User: Here are the sequences of the late competence development protein ComFB from Eubacteriales, possibly just one domain, and an 81-residue minibinder.

Target: MLINMMEHYVDERLSELLKDYNCCKCEVCLEDMKAFSLNRLPPKYVSTVNGQVFTRIKQELESQPSVDLDVAVIQAIQHISAKPRHD

Starting design: NFFKFIANAIKTTKDKKEKRRLIRMLKGKIRRLKRIVRLLKRIIKNTKDKDEKKKFQALLDEAEKQLAEGERILKEVEKLQ

Predicted structure:
């Protein structure tokens, strides 16, 4: 099955980082943060379980991809929390 | 290098709230590295192919190096409190 591992990384990092932000965490805001993040990150498509495992390890160990993820997610939290599109 | 960046940011930040956030990010990276180390050890144990085992061992060596650096930095920055 073909999956984009970056969606999983963004979900995971949002969950971890949002603990430090006092902002709306509703489904609409979370989806907006995820979309904002994903549009600023390269996709990581994999089609095998071994591909998923290897890609996850490399994502965590490589300096630039790890930093890029954190920056994109932090920027998403800051951007969406400043102007939530719901009530 | 994430650890070099985060260590410098923690040491130069005056805001207590931001410093605590940065320390939590450092702890989070350490936690994720510990999970990677456990995963790699399991993969290596269950891998029979010599070339594949060597490939994953190289990744484990890198992960353990980063984990040791992260833990050293965490001890250093927590002494500054």
């Amino acid at each position: 099955m073909l999956i984009n591992m970056m969606e999983h990384y963004v979900d995971e990092r949002l969950s971890e980082l949002l603990k430090d932000y006092n902002c709306c965490k509703c489904e609409v805001c979370l989806e907006d943060m995820k979309a904002f993040s994903l549009n600023r990150l390269p996709p990581k498509y994999v089609s095998t379980v071994n591909g998923q495992v290897f890609t996850r390890i490399k994502q965590e160990l490589e300096s630039q991809p790890s930093v890029d993820l954190d920056v994109a997610v932090i920027q998403a939290i800051q951007h969406i929390s400043a102007k939530p599109r719901h009530d | 290098n994430f650890f070099k960046f985060i260590a410098n940011a923690i040491k130069t930040t005056k805001d207590k709230k931001e410093k605590r956030r940065l320390i939590r990010m450092l702890k989070g990276k350490i936690r994720r590295l510990k999970r990677i180390v456990r995963l790699l050890k399991r993969i290596i144990k269950n891998t029979k192919d010599k070339d594949e085992k060597k490939k994953f061992q190289a990744l484990l060596d890198e992960a353990e190096k980063q984990l040791a650096e992260g833990e050293r930095i965490l001890k250093e920055v927590e002494k500054l409190q």

How does the design sit?

Model: All the structures and effects discussed here are computed predictions, not measurements. The binder's second helix runs from target L17, D20 and Y21 past E60 to I57. Its third helix covers target F54, I57 and L61, and its N-terminus reaches target S63.

User: What does K29R/L33I do to the binder in the first round?

Model: It is computed to be strongly unfavorable, leaving no reliable binding mode. Binder K29 originally forms a salt bridge with target E60 and hydrogen-bonds to E60's backbone and S66, while binder L33 only grazes E60 and L61. The pair doesn't separate their effects.

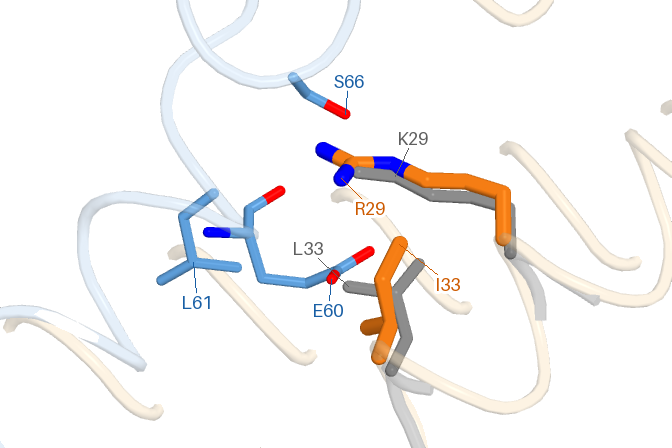
K29R/L33I overlaid on the earlier pose near target E60, L61 and S66, with old side chains gray, new ones orange and target residues blue. Each close-up shows one of several predicted models, with close polar atoms joined by dashes; the text counts only contacts that most of the models share.

User: And M25L/Q66P?

Model: Predicted affinity decreases sharply, and the binder's placement becomes uncertain. Binder M25 rests against target L17 and I74, and binder Q66 hydrogen-bonds to target L61's backbone. Proline cannot make that bond and may kink the third helix, though leucine could also contribute.

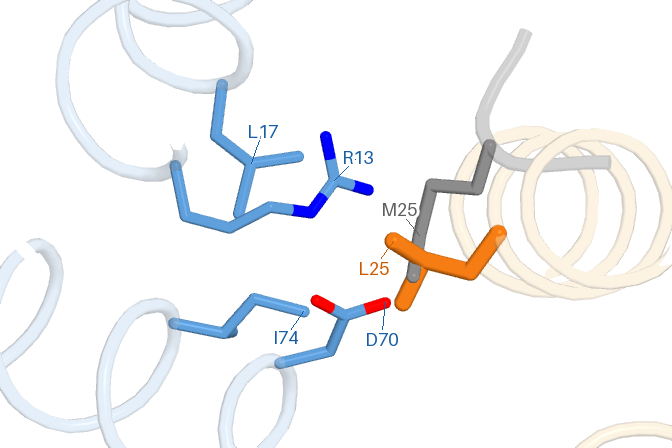
M25L with target R13, L17, D70 and I74.

User: What about R24E/K29R/A63G?

Model: The calculation strongly disfavors it and settles on no dependable complex. Glutamate at binder 24 would turn a salt bridge with target D20 into repulsion, and glycine removes the binder methyl touching target L61. Either, or K29R, could be responsible.

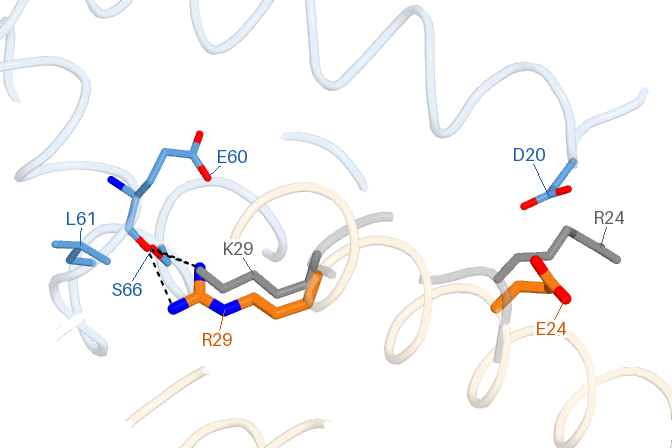
K29R and R24E with target D20, E60, L61 and S66.

User: How does N1Q/K29R fare?

Model: This too is computed to be very unfavorable, without a trustworthy pose. Binder N1 bonds to target S63 through backbone, which glutamine could preserve, so suspicion falls on the recurring K29R.

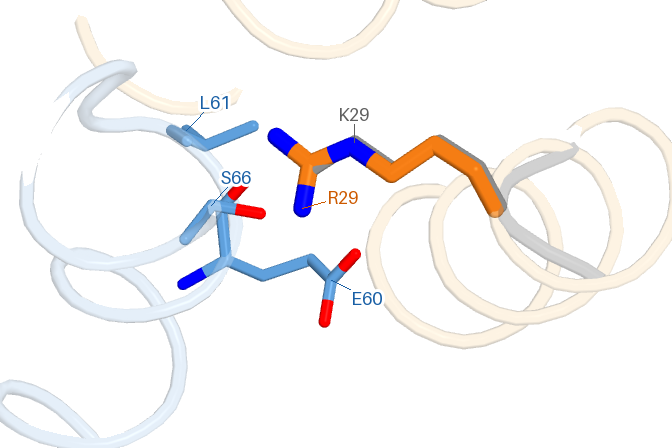
K29R overlaid on the earlier pose near target E60, L61 and S66.

User: What happens with L39A?

Model: Predicted affinity decreases. Binder L39 leans on target I57, and alanine appears too short to cover that hydrophobic side chain. Farther away, binder R21 and R24 each lose a contact with target D20.

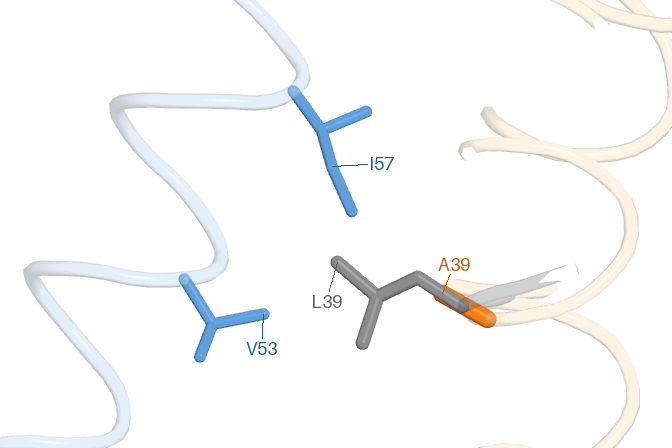
L39A with target V53 and I57.

User: And N1S/Q66V?

Model: The pair is heavily disfavored by the calculation, with no clear docking position. Valine cannot donate binder Q66's hydrogen bond to target L61 and suits helices poorly, but N1S, beside target S63, may share the cost.

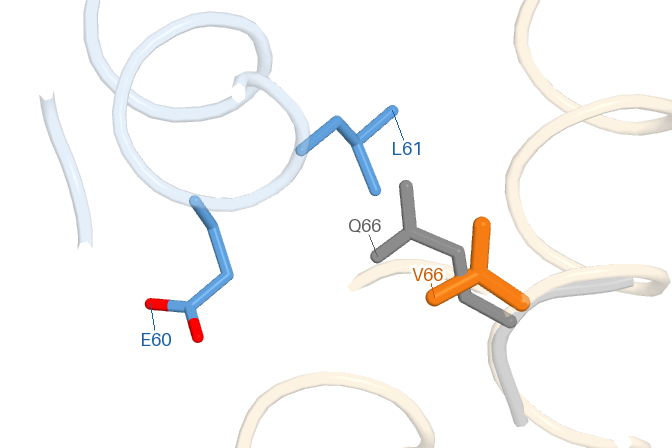
Q66V overlaid on the earlier pose near target E60 and L61.

User: What does K29R do alone?

Model: Predicted affinity decreases steeply, and the pose is again unreliable. Arginine keeps the charge, so the contacts with target E60 and S66 probably depend on lysine's compact tip. This edit alone could account for the earlier rounds containing it.

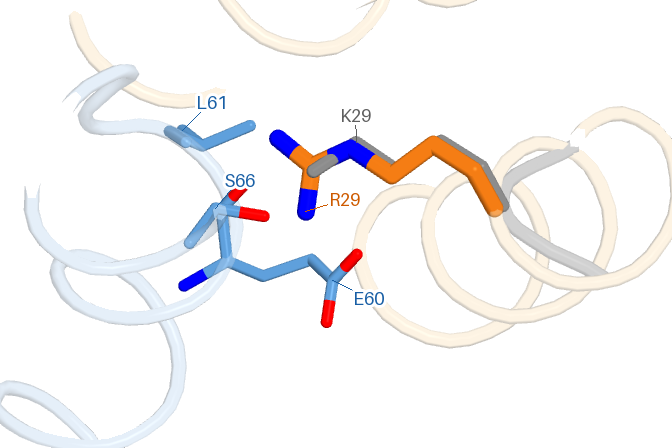
K29R overlaid on the earlier pose beside target E60, L61 and S66.

User: And Q66D alone?

Model: It is computed to be unfavorable. The shorter aspartate, lacking an amide donor, loses the hydrogen bond to target L61 and hardly reaches that residue. Binder N1 also loses its bond to target S63.

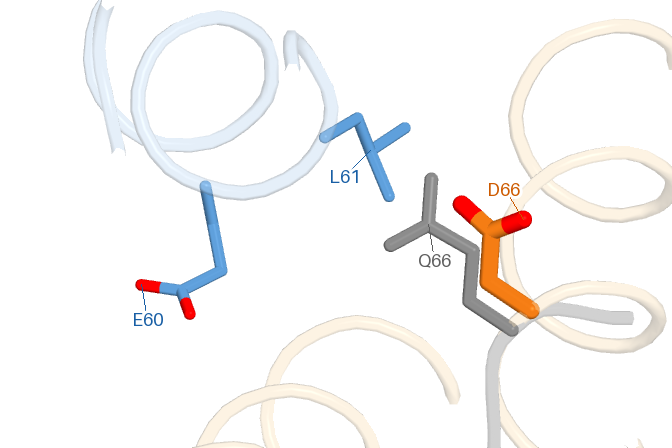
Q66D with target E60 and L61.

User: What about R32K/I36D/L59N?

Model: The calculation strongly disfavors these edits and cannot place the binder confidently. Binder R32 bridges target E16 and E60, which lysine may not span. Binder I36 and L59 both cover target I57, where polar replacements would plausibly fit poorly.

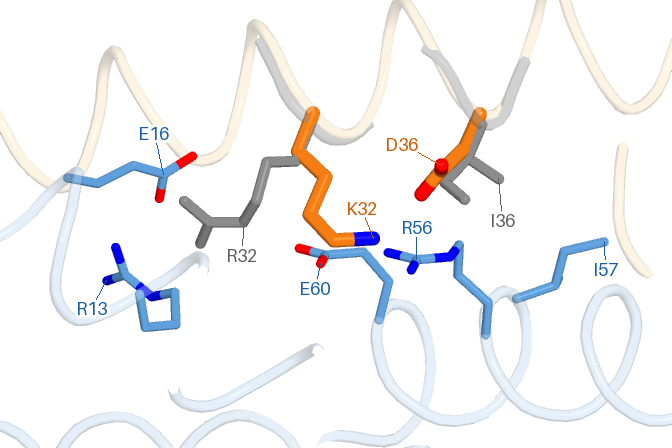
R32K and I36D overlaid on the earlier pose near target R13, E16, R56, I57 and E60.

User: How about R32H/I43V/Q66I?

Model: Predicted affinity decreases greatly, with no credible complex. Histidine is shorter than binder R32 and mostly neutral, and isoleucine cannot hydrogen-bond to target L61. Binder I43 only brushes target V53 and I57, so it seems the least likely cause.

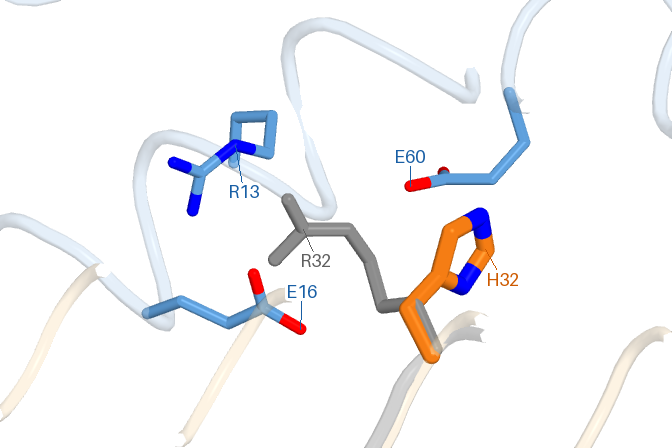
R32H overlaid on the earlier pose near target R13, E16 and E60.

User: And R32Q/E62V?

Model: That is computed to be highly unfavorable, and the docking is unresolved. Binder E62 scarcely meets target L61, so losing R32's salt bridges to target E16 and E60 is the likelier explanation, though it isn't isolated.

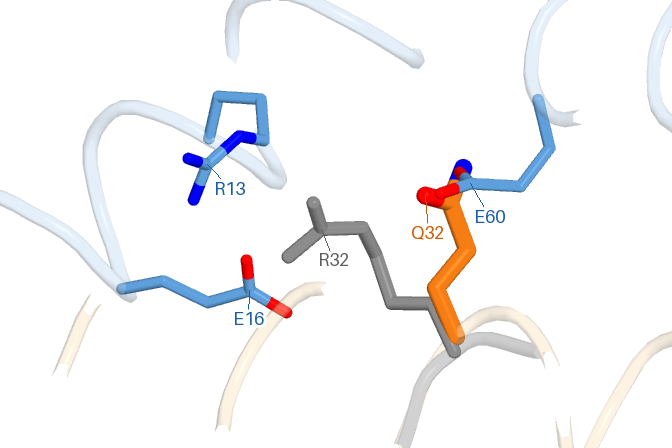
R32Q overlaid on the earlier pose beside target R13, E16 and E60.

User: What does F2Y do?

Model: Predicted affinity increases, and this becomes the parent sequence, replacing the starting design. Binder F2 only skims target S63 and D70. Tyrosine nestles against target S66, V67 and D70, hydrogen-bonds to D70 and makes a backbone bond with S63. Its hydroxyl plausibly anchors the first helix, whose F5 now reaches target V67. Binder R31 also gains a salt bridge to target E16.

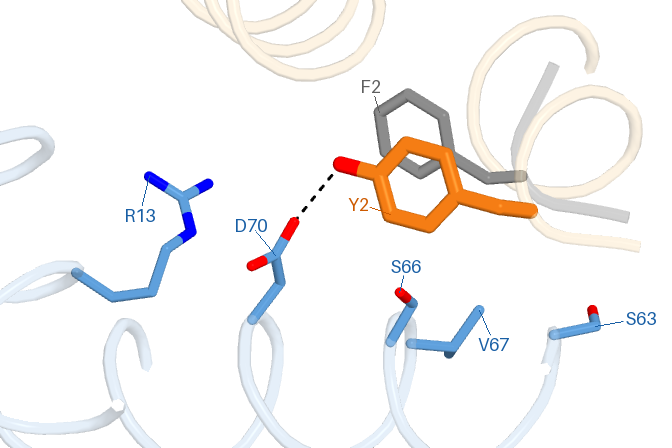
F2Y with target R13, S63, S66, V67 and D70.

User: And Y2W from there?

Model: It is disfavored by the calculation, so Y2 stays. Tryptophan still hydrogen-bonds to target D70 but loses the packing against it and the S63 bond, while binder F5 leaves target V67. The bulkier ring may seat the helix less well.

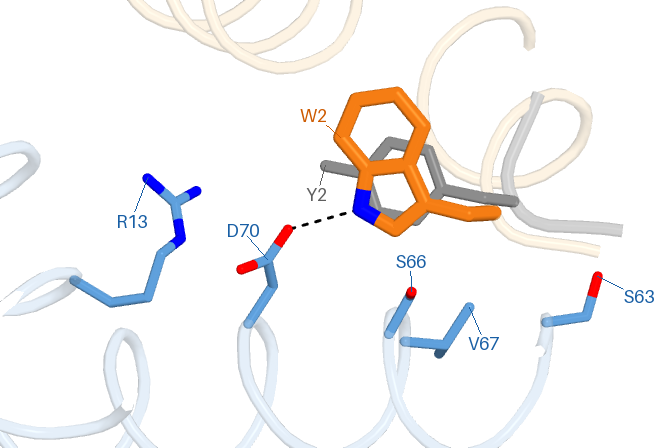
Y2W with target R13, S63, S66, V67 and D70.

User: What about M25I/L59F?

Model: The pair is computed to be favorable and joins the parent sequence. Binder L59, by now touching only target L61, becomes a ring spanning F54, I57, K58 and L61. Binder I25 keeps target L17 but gives up methionine's contacts with D70 and I74, and binder R31's salt bridge disappears. The wider hydrophobic coverage at 59 probably explains the gain, though neither edit appears alone.

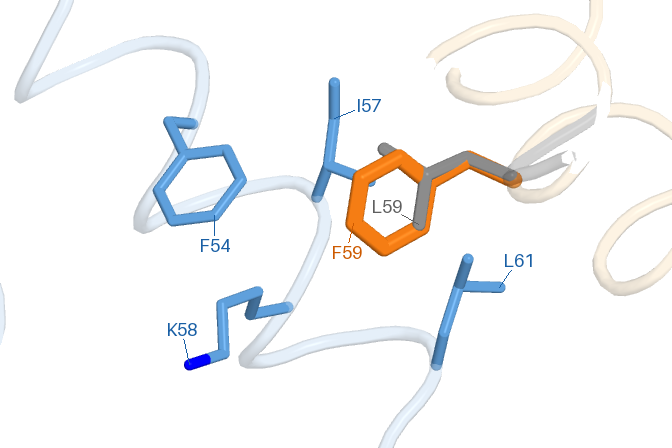
L59F with target F54, I57, K58 and L61.

User: How does K19M/G28L/F56Y fare?

Model: The calculation favors it, and the parent sequence takes all three edits. Binder L28 lies against target E16, where glycine made no lasting contact, and may also steady the helix. Binder R24 gains a bond to E16's backbone, though it nears the positive target K19. Binder 19 stays off the interface and 56 still just grazes target I57, so G28L is the likeliest, but unproven, contributor.

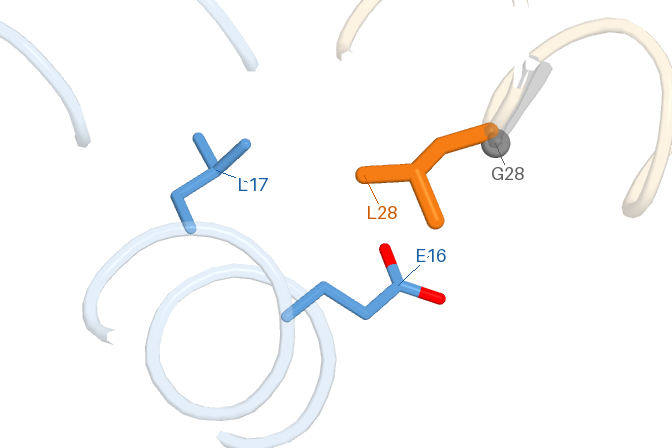
G28L with target E16 and L17.

User: And Y2T/R32Y/F59W?

Model: Predicted affinity decreases sharply. Binder T2 loses target S66 and D70, while Y32 still touches target R13 and E60 but forms no salt bridges. Binder W59 trades target L61 for K58. Binder K29 gains a salt bridge to target D70, which evidently doesn't compensate.

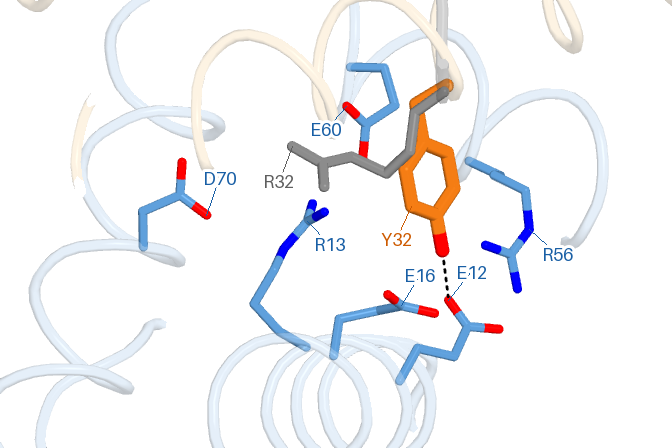
R32Y with target E12, R13, E16, R56, E60 and D70.

User: What happens with F5L?

Model: Predicted affinity is essentially unchanged, and the parent sequence keeps F5. Leucine holds target V67 but loses V71, suggesting that the latter contact matters little.

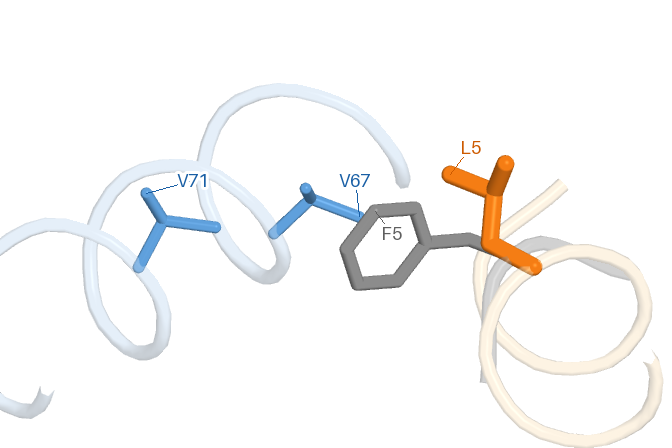
F5L with target V67 and V71.

User: And R21L/L28H/I36A?

Model: It is computed to be unfavorable. Binder L21 still touches target D20 and Y21 but loses the bond to D20's backbone. Binder H28 keeps contact with target E16, whereas A36 no longer reaches I57 or E60. Binder R24's bond to E16 also goes. The cost can't be assigned to one edit.

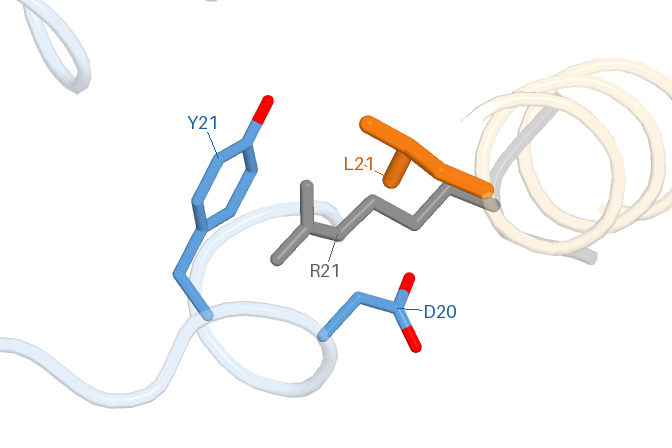
R21L with target D20 and Y21.

User: Which design comes out best overall?

Model: The one carrying F2Y/K19M/M25I/G28L/F56Y/L59F. Its predicted affinity is far above the starting design's, and its interface is modelled with confidence.

Final design: NYFKFIANAIKTTKDKKEMRRLIRILKLKIRRLKRIVRLLKRIIKNTKDKDEKKKYQAFLDEAEKQLAEGERILKEVEKLQ

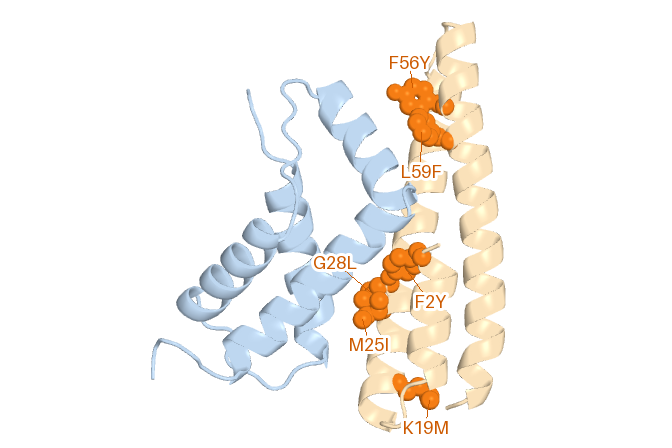
The final complex, with the target pale blue, the binder pale orange and side chains that differ from the start as orange spheres.

User: So what does this target want from a binder?

Model: The predictions favor lysine at binder 29 for target E60 and S66, glutamine at 66 for target L61's backbone, and tyrosine at 2 for target D70. They also favor leucine at 39 within a hydrophobic group, including binder I36, L40 and F59, that covers target F54, I57 and L61.

Combined edits suggest, less firmly, arginine at binder 32 between target E16 and E60, arginines at 21 and 24 beside target D20, leucine at 28 against E16, and phenylalanine at 59. Binder 5 accepts phenylalanine or leucine.

The calculation argues against arginine at binder 29 despite its matching charge, tryptophan at 2, losing the amide at 66, and small or polar side chains over target I57.